# A helical minibinder against a DUF1905 domain-containing protein

## The starting design

The target is a DUF1905 domain-containing protein from Pseudomonadota, and the binder is an 89-residue minibinder with five helices. Every structure and outcome here is a computed prediction, and nothing reflects an assay.

Target sequence: MRASIASSGTQSVYRFRAKLWRWSAGKTAWYFITLPAKVSREVRLVDAGPRRTGFGSLRVEVTLGSSTWQTSIFPSAPLKAYLLPVKAQVRKKEGLLEGRQMNVQLVVRRGG

Starting binder: NEKVEEFVEEAIRLLREYKSGKISAEEFQLELARYYLKNRKKLKREDVQRIVEEIERREQVDESILMQIVLSAIGGFIEEAEKYLKDLQ

Co-folded model of the target and the binder:
Amino acid sequence: MRASIASSGTQSVYRFRAKLWRWSAGKTAWYFITLPAKVSREVRLVDAGPRRTGFGSLRVEVTLGSSTWQTSIFPSAPLKAYLLPVKAQVRKKEGLLEGRQMNVQLVVRRGG
Amino acid sequence: NEKVEEFVEEAIRLLREYKSGKISAEEFQLELARYYLKNRKKLKREDVQRIVEEIERREQVDESILMQIVLSAIGGFIEEAEKYLKDLQ
């Protein structure tokens, strides 16, 4: 009974469709995917656990197209959703464009 | 400009309250977004880049903190983001 907790098979997998959106200021732009309301609520419950260490972000594994990487999603109280920033390297590799629907998979691990 | 400086000072004050545990990350975001809304006639969208750069220069911030600052600025311009939020319904 002991090692199964330490090896942690505990994880939550979310699959959803979403659009990439762009927010720019001056010469800088940030690109985000917004997690759907249902997914954001479920992720919020995981995020409320003891693994929180500050700043409100939650570590996830993301899969888009052929890319899988580790990153953080961020709760946005004004937008009432979690946001996934999508860095330029991924956007270029996957040919991601603003406004295009895409299939997203997120894996969230519970606990430490 | 003076408006950018005022925002940077308020953001740093709030950031220090967050680091000391006086406010949560959600409160930090909401307070910065409210400050942006209150001052939106005096601040331009492009000022956010300069605000982020000045905070990085004056404070020890990591990517998570920088993203919180960016997200609070986005909350201040929420009308532009609402289009994509509606697609989640």

Binder helix 4 lies across an aromatic patch on the target's strands, made of Trp21, Trp23, Trp30, Phe32 and Phe74. Helices 1, 2 and 4 surround the target's loop residue Phe55, and helix 2 also meets target Pro75, Ala77 and Pro78. Helix 3 runs beside the target stretch from Trp23 to Thr28, while helix 5 reaches target Trp21, Thr34 and Leu79.

Each mutant is built from, and compared with, the best design so far, called the incumbent. Replacements are always in the binder.

## Facing the target's Ala77–Leu79 helix

Glu26→Tyr, in helix 2, leaves predicted binding about the same. The glutamate rests against target Ala77; the tyrosine keeps that contact and extends to Pro75, while binder Leu88 picks up target Trp21. The site accommodates a ring without rewarding it, and the starting design remains the incumbent.

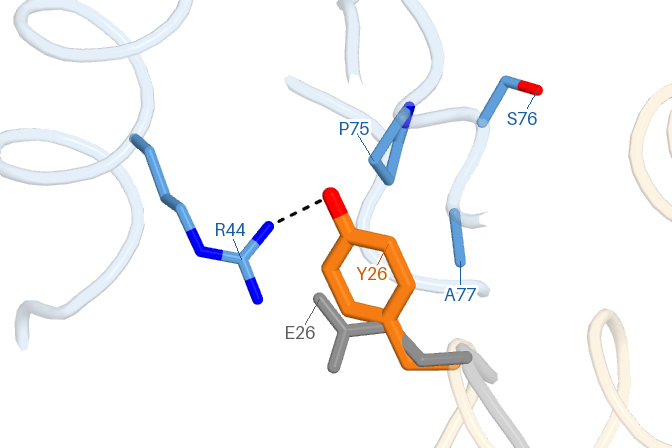
Glu26→Tyr beside target Arg44, Pro75, Ser76 and Ala77, with the old side chain in gray, the new one in orange and target residues in blue. The close-ups each come from a single predicted structure, whose polar contacts are dashed; the description keeps to bonds found in a majority of the models.

With Gly75→Val, in helix 4, the modelled interaction is essentially unchanged. Glycine only grazes target Pro78, whereas valine sits against Pro78 and Leu79. Binder Ala33 also reaches Pro78, and Gln68 gains a hydrogen bond to the target's Pro75 backbone, but Tyr18 and Gln29 lose backbone bonds to the target and Val48 leaves target Ala25. Gains and losses may cancel, and the glycine stays.

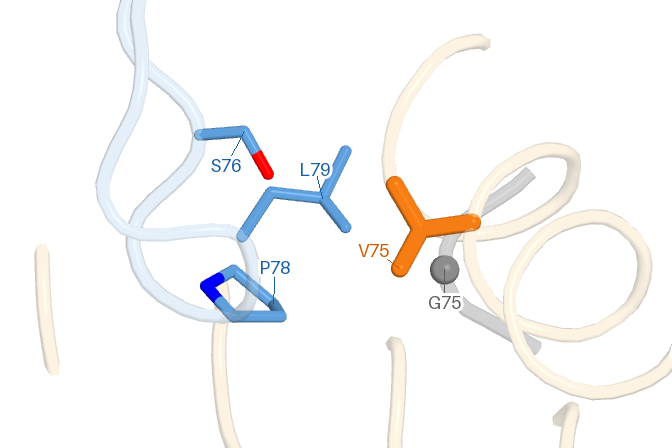
Gly75→Val near target Ser76, Pro78 and Leu79.

## The aromatic patch and the Phe55 loop

Ile74→Gln is predicted to diminish binding. The isoleucine, in helix 4, nestles among target Trp21, Trp23 and Phe32, and with glutamine the binder can no longer be placed reliably. An amide probably gives up water here without finding good partners among the rings. Ile74 is retained.

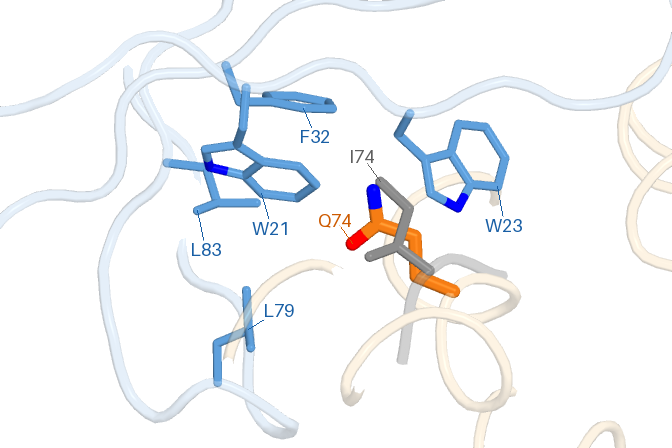
Ile74→Gln among target Trp21, Trp23, Phe32, Leu79 and Leu83.

Tyr18→Gln, in helix 1, makes the modelled interaction stronger. Tyrosine lies against target Phe55 and hydrogen-bonds to its backbone; glutamine keeps the contact but not the bond. Elsewhere, binder Gln29 settles against target Ala77 and binder Ala81 against Pro78, so the slimmer side chain may let the binder seat better. This mutant becomes the incumbent.

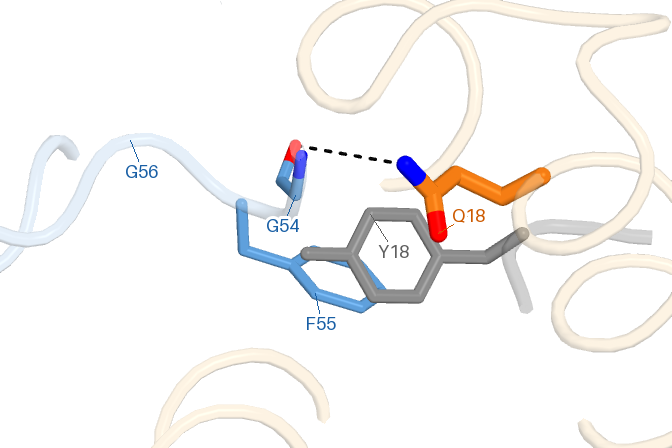
Tyr18→Gln at the target loop of Gly54, Phe55 and Gly56.

## Helix 3 and the contacts of helices 1 and 2

Predicted binding is much weaker with Arg45→Met. The arginine, in helix 3, lies along target Trp23 and hydrogen-bonds to the Ser24 backbone, whereas the methionine mutant has no dependable docked position. Methionine is long but neutral, so it cannot offer the attraction that a cation has for a tryptophan ring, which may be what is missed. The arginine stays.

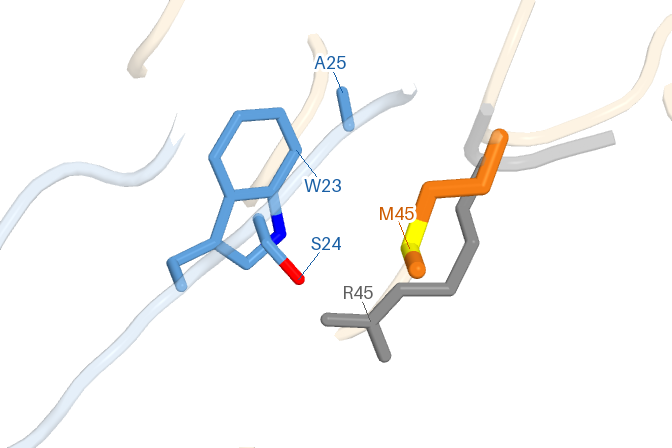
Arg45→Met beside target Trp23, Ser24 and Ala25.

Leu15→Met and Ala33→Gly together score below the incumbent. Leu15 in helix 1 touches target Phe55 and Ala33 in helix 2 touches target Pro78, but neither successor holds a lasting contact. Binder Phe28, Gln29 and Glu46 also lose contact with target Phe55, Ala77 and Gly26, respectively. Methionine is more flexible than leucine, and glycine removes a methyl group and tends to loosen helices. Either could be responsible, and neither is kept.

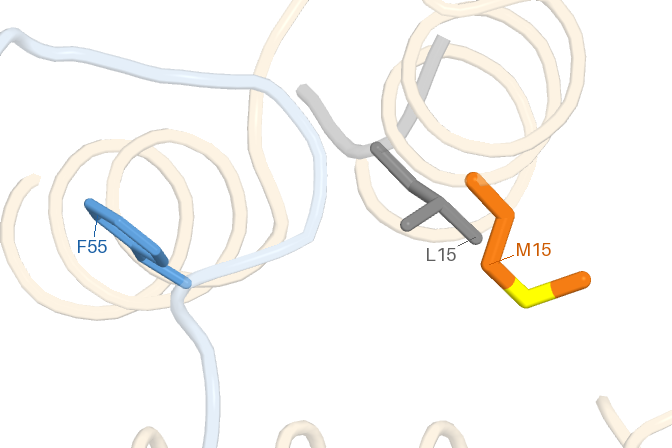
Leu15→Met next to target Phe55.

The helix 3 pair Glu46→Leu and Gln49→His is expected to hurt. Glu46 rests on target Gly26, while Gln49 hydrogen-bonds to the backbone of target Lys27 and Thr28 and to the Thr28 side chain. Leucine merely brushes target Ala25 and Gly26, histidine hardly reaches Thr28, and Arg45 loses its bond to target Ser24. This exposed turn seems to suit flexible polar partners, though the two effects cannot be separated. The incumbent stands.

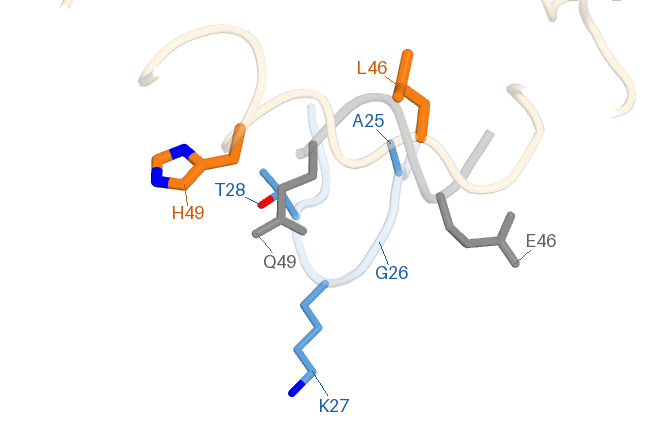
Gln49→His and Glu46→Leu along target Ala25, Gly26, Lys27 and Thr28.

Arg45→Lys makes no real difference to predicted binding. Lysine still lies along target Trp23 but lacks the hydrogen bond to Ser24. Set beside the methionine result, this suggests that a positive charge on a long side chain matters more than that bond. The incumbent keeps Arg45.

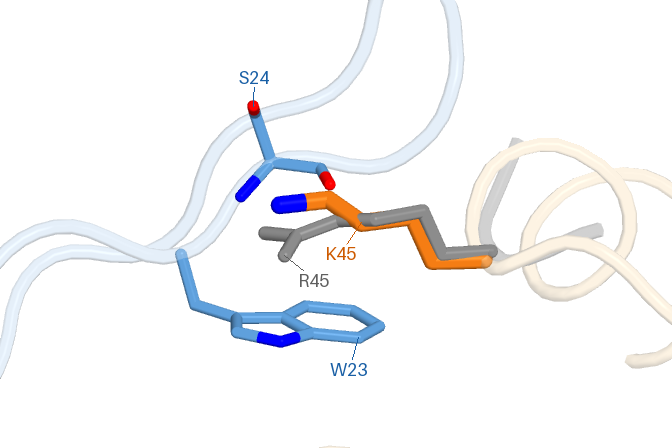
Arg45→Lys beside target Trp23 and Ser24.

## Along helix 4

Ile74→Gly is predicted to diminish binding sharply. The side chain that fills the space among target Trp21, Trp23 and Phe32 is gone, and the model finds no trustworthy arrangement of the complex. Together with the glutamine result, this implies a need for nonpolar bulk, and glycine may also destabilize the helix. The replacement is dropped.

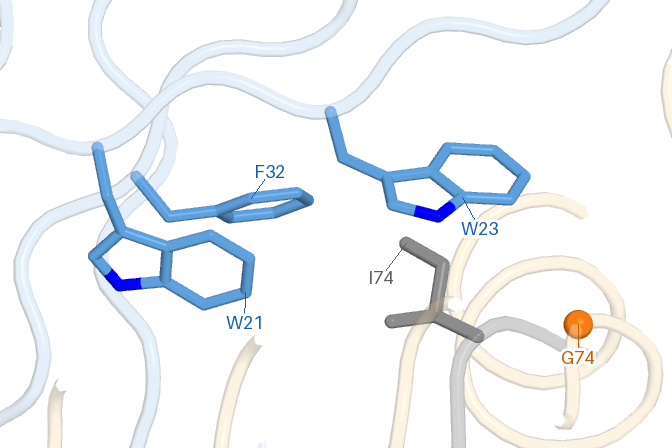
Ile74→Gly facing target Trp21, Trp23 and Phe32.

Gln68→Ser is expected to help. In the incumbent, Gln68 touches target Phe55 but no longer makes the backbone hydrogen bond seen at the start. Serine preserves the contact, and nearby binder Leu71 gains one with target Ser76. A shorter side chain may allow helix 4 to settle closer. Ser68 joins Gln18 in the new incumbent.

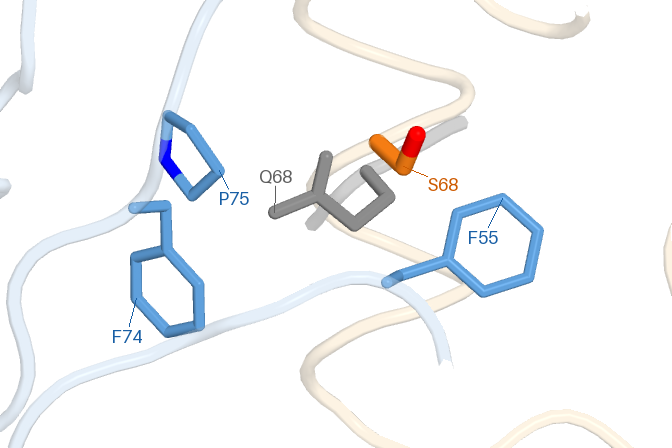
Gln68→Ser near target Phe55, Phe74 and Pro75.

Combining Arg45→Leu with Met67→Arg makes the modelled interaction far weaker. Before the change, Arg45 engages target Trp23 and Ser24, and Met67 lies against target Phe32 and Phe74; afterwards, the binder's placement is uncertain. Leucine removes the charge at 45, as methionine did, while arginine brings a charge into a hydrophobic site. The first might suffice, so the cost of Arg67 alone is unknown. Both are discarded.

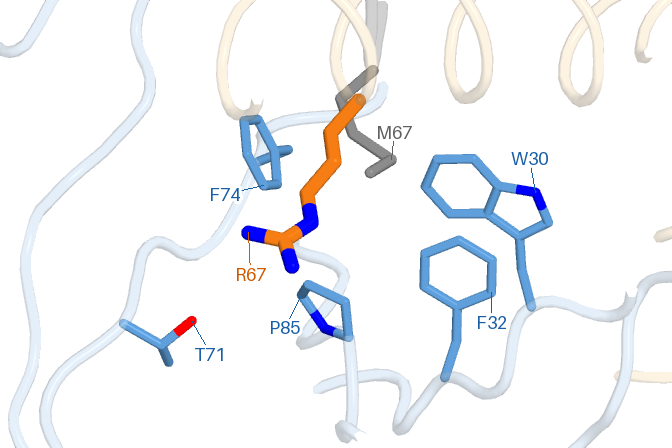
Met67→Arg among target Trp30, Phe32, Thr71, Phe74 and Pro85.

The mutant carrying Ser68→Ile and Ile74→Gly scores far below the incumbent. Ser68 touches target Phe55 and Ile74 sits in the aromatic patch, but the mutant yields no reliable complex in which to trace contacts. Gly74 already caused a large drop by itself, so little can be concluded about Ile68. The incumbent is unchanged.

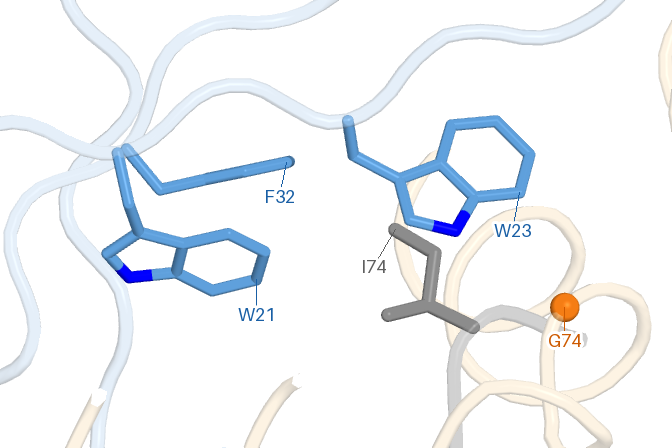
Ile74→Gly opposite target Trp21, Trp23 and Phe32.

## Around target Arg44, Ala77 and Pro78

Glu26→Asp with Tyr36→Phe, both in helix 2, is predicted to boost binding. In the incumbent, Glu26 now forms a salt bridge with target Arg44. Aspartate keeps the bridge and also touches target Ala77, while binder Ile78 loses contact with target Trp21. Neither tyrosine nor phenylalanine at 36 engages the target consistently. The shorter acid may fit more snugly, or removing the hydroxyl may alter the binder's own packing, so neither can take sole credit. Both enter the incumbent.

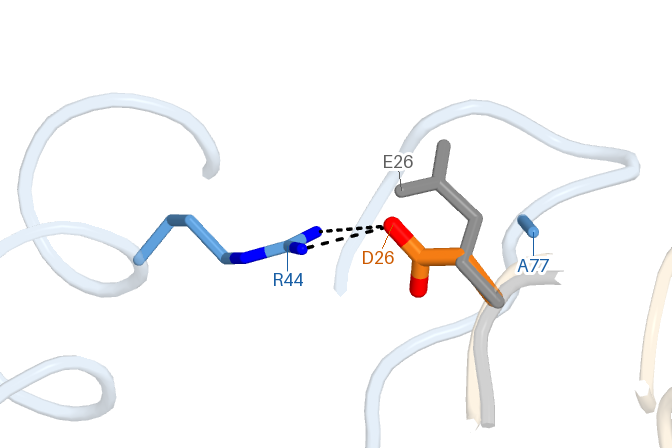
Glu26→Asp with target Arg44 and Ala77.

Gly75→Ile gives weaker predicted binding. Like valine earlier, isoleucine turns a glancing contact with target Pro78 into full contact with Pro78 and Leu79, and binder Leu71 and Leu88 reach target Leu83 and Pro78. However, Gln49 loses its bonds to the backbone of target Lys27 and Thr28, and Ile74 leaves target Phe32. Added bulk appears to shift the binder off other contacts, a trade that was even for valine in the starting design but is unfavorable here. Gly75 remains.

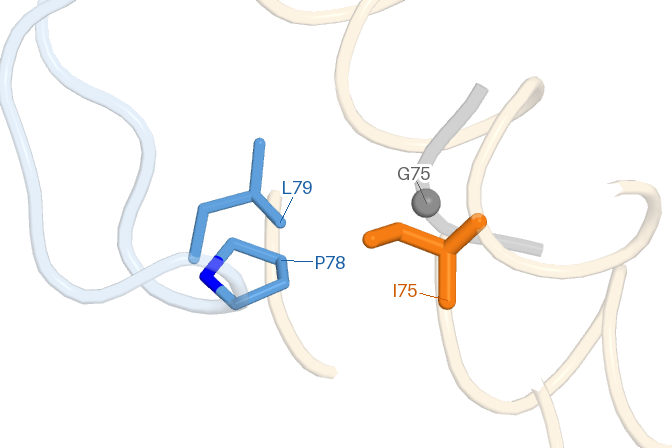
Gly75→Ile against target Pro78 and Leu79.

## Outlying positions and the flank of Phe55

Leu43→Ile, in the loop before helix 3, scores level with the incumbent. Neither residue has a persistent contact with the target, and exchanging similar hydrophobic side chains presumably disturbs little. It is not carried forward.

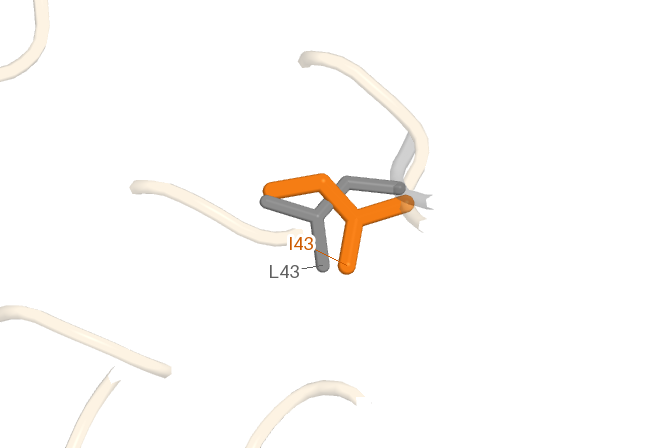
Leu43→Ile, with no target residue close enough to be drawn.

Predicted binding also holds steady with Glu56→Lys, in helix 3. Neither side chain stays in touch with the target, which probably explains why the charge reversal is tolerated, although Gln49 loses its bond to the target's Thr28 backbone. Glu56 is retained.

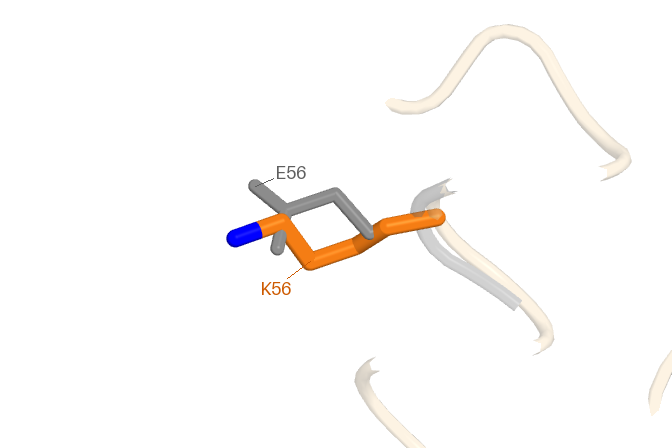
Glu56→Lys, which lies too far from the target for any target residue to appear.

With Ile65→Trp, in helix 4, the modelled interaction gets weaker. Both residues touch target Phe55, and binder Leu71 even gains target Phe74, so the contacts do not explain the decline. The large indole may crowd the loop. The incumbent keeps Ile65.

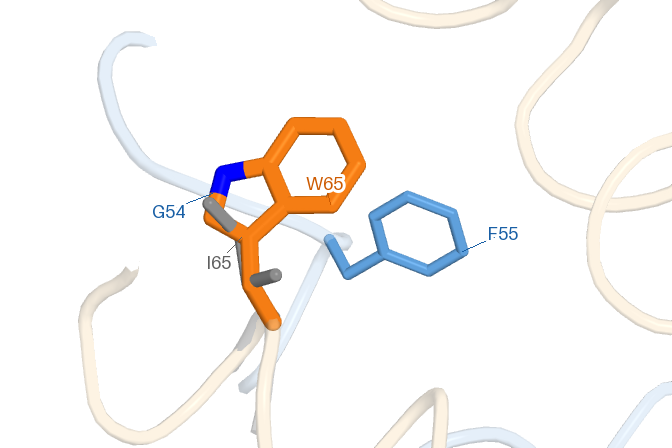
Ile65→Trp beside target Gly54 and Phe55.

## The resulting design

The best design carries Tyr18→Gln, Glu26→Asp, Tyr36→Phe and Gln68→Ser. Its predicted binding is far stronger than that of the starting design, and its interface is modelled with confidence.

Final binder: NEKVEEFVEEAIRLLREQKSGKISADEFQLELARYFLKNRKKLKREDVQRIVEEIERREQVDESILMSIVLSAIGGFIEEAEKYLKDLQ

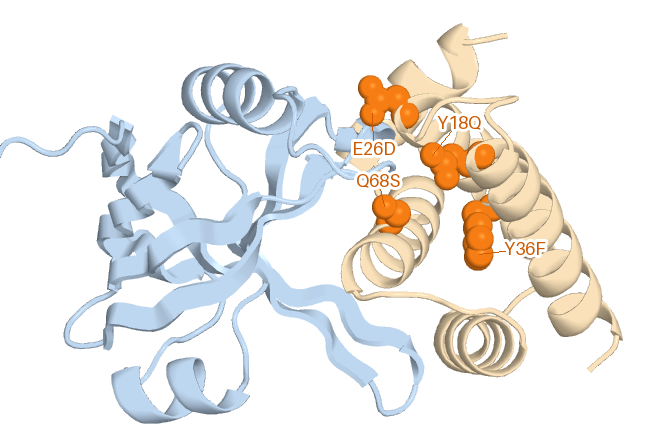
The whole final complex, with the target in pale blue, the binder in pale orange and the side chains that differ from the start as orange spheres.

## What the target wants

The predictions favor nonpolar side chains on the target's aromatic patch. Binder Ile74 is the clearest case, supported by Met67, Val70, Leu71 and Phe77. Beside target Trp23, they favor a long, positively charged residue at binder position 45, either arginine or lysine. Gln49 supplies hydrogen bonds to target Lys27 and Thr28, though it was replaced only as part of a pair.

Around target Phe55, the preferred arrangement is a hydrophobic lining of binder Leu15, Ala25, Phe28 and Ile65, with the smaller polar Gln18 and Ser68 in place of tyrosine and glutamine. On helix 2, Gln29, Leu30 and Ala33 cover target Ala77 and Pro78, and Asp26, introduced alongside Phe36, pairs with target Arg44.

The predictions argue against glutamine or glycine at binder position 74, an uncharged hydrophobic residue at 45, tryptophan at 65 and isoleucine at 75. Every change carried forward makes a side chain smaller, while added bulk brings no predicted gain even where it creates new contacts.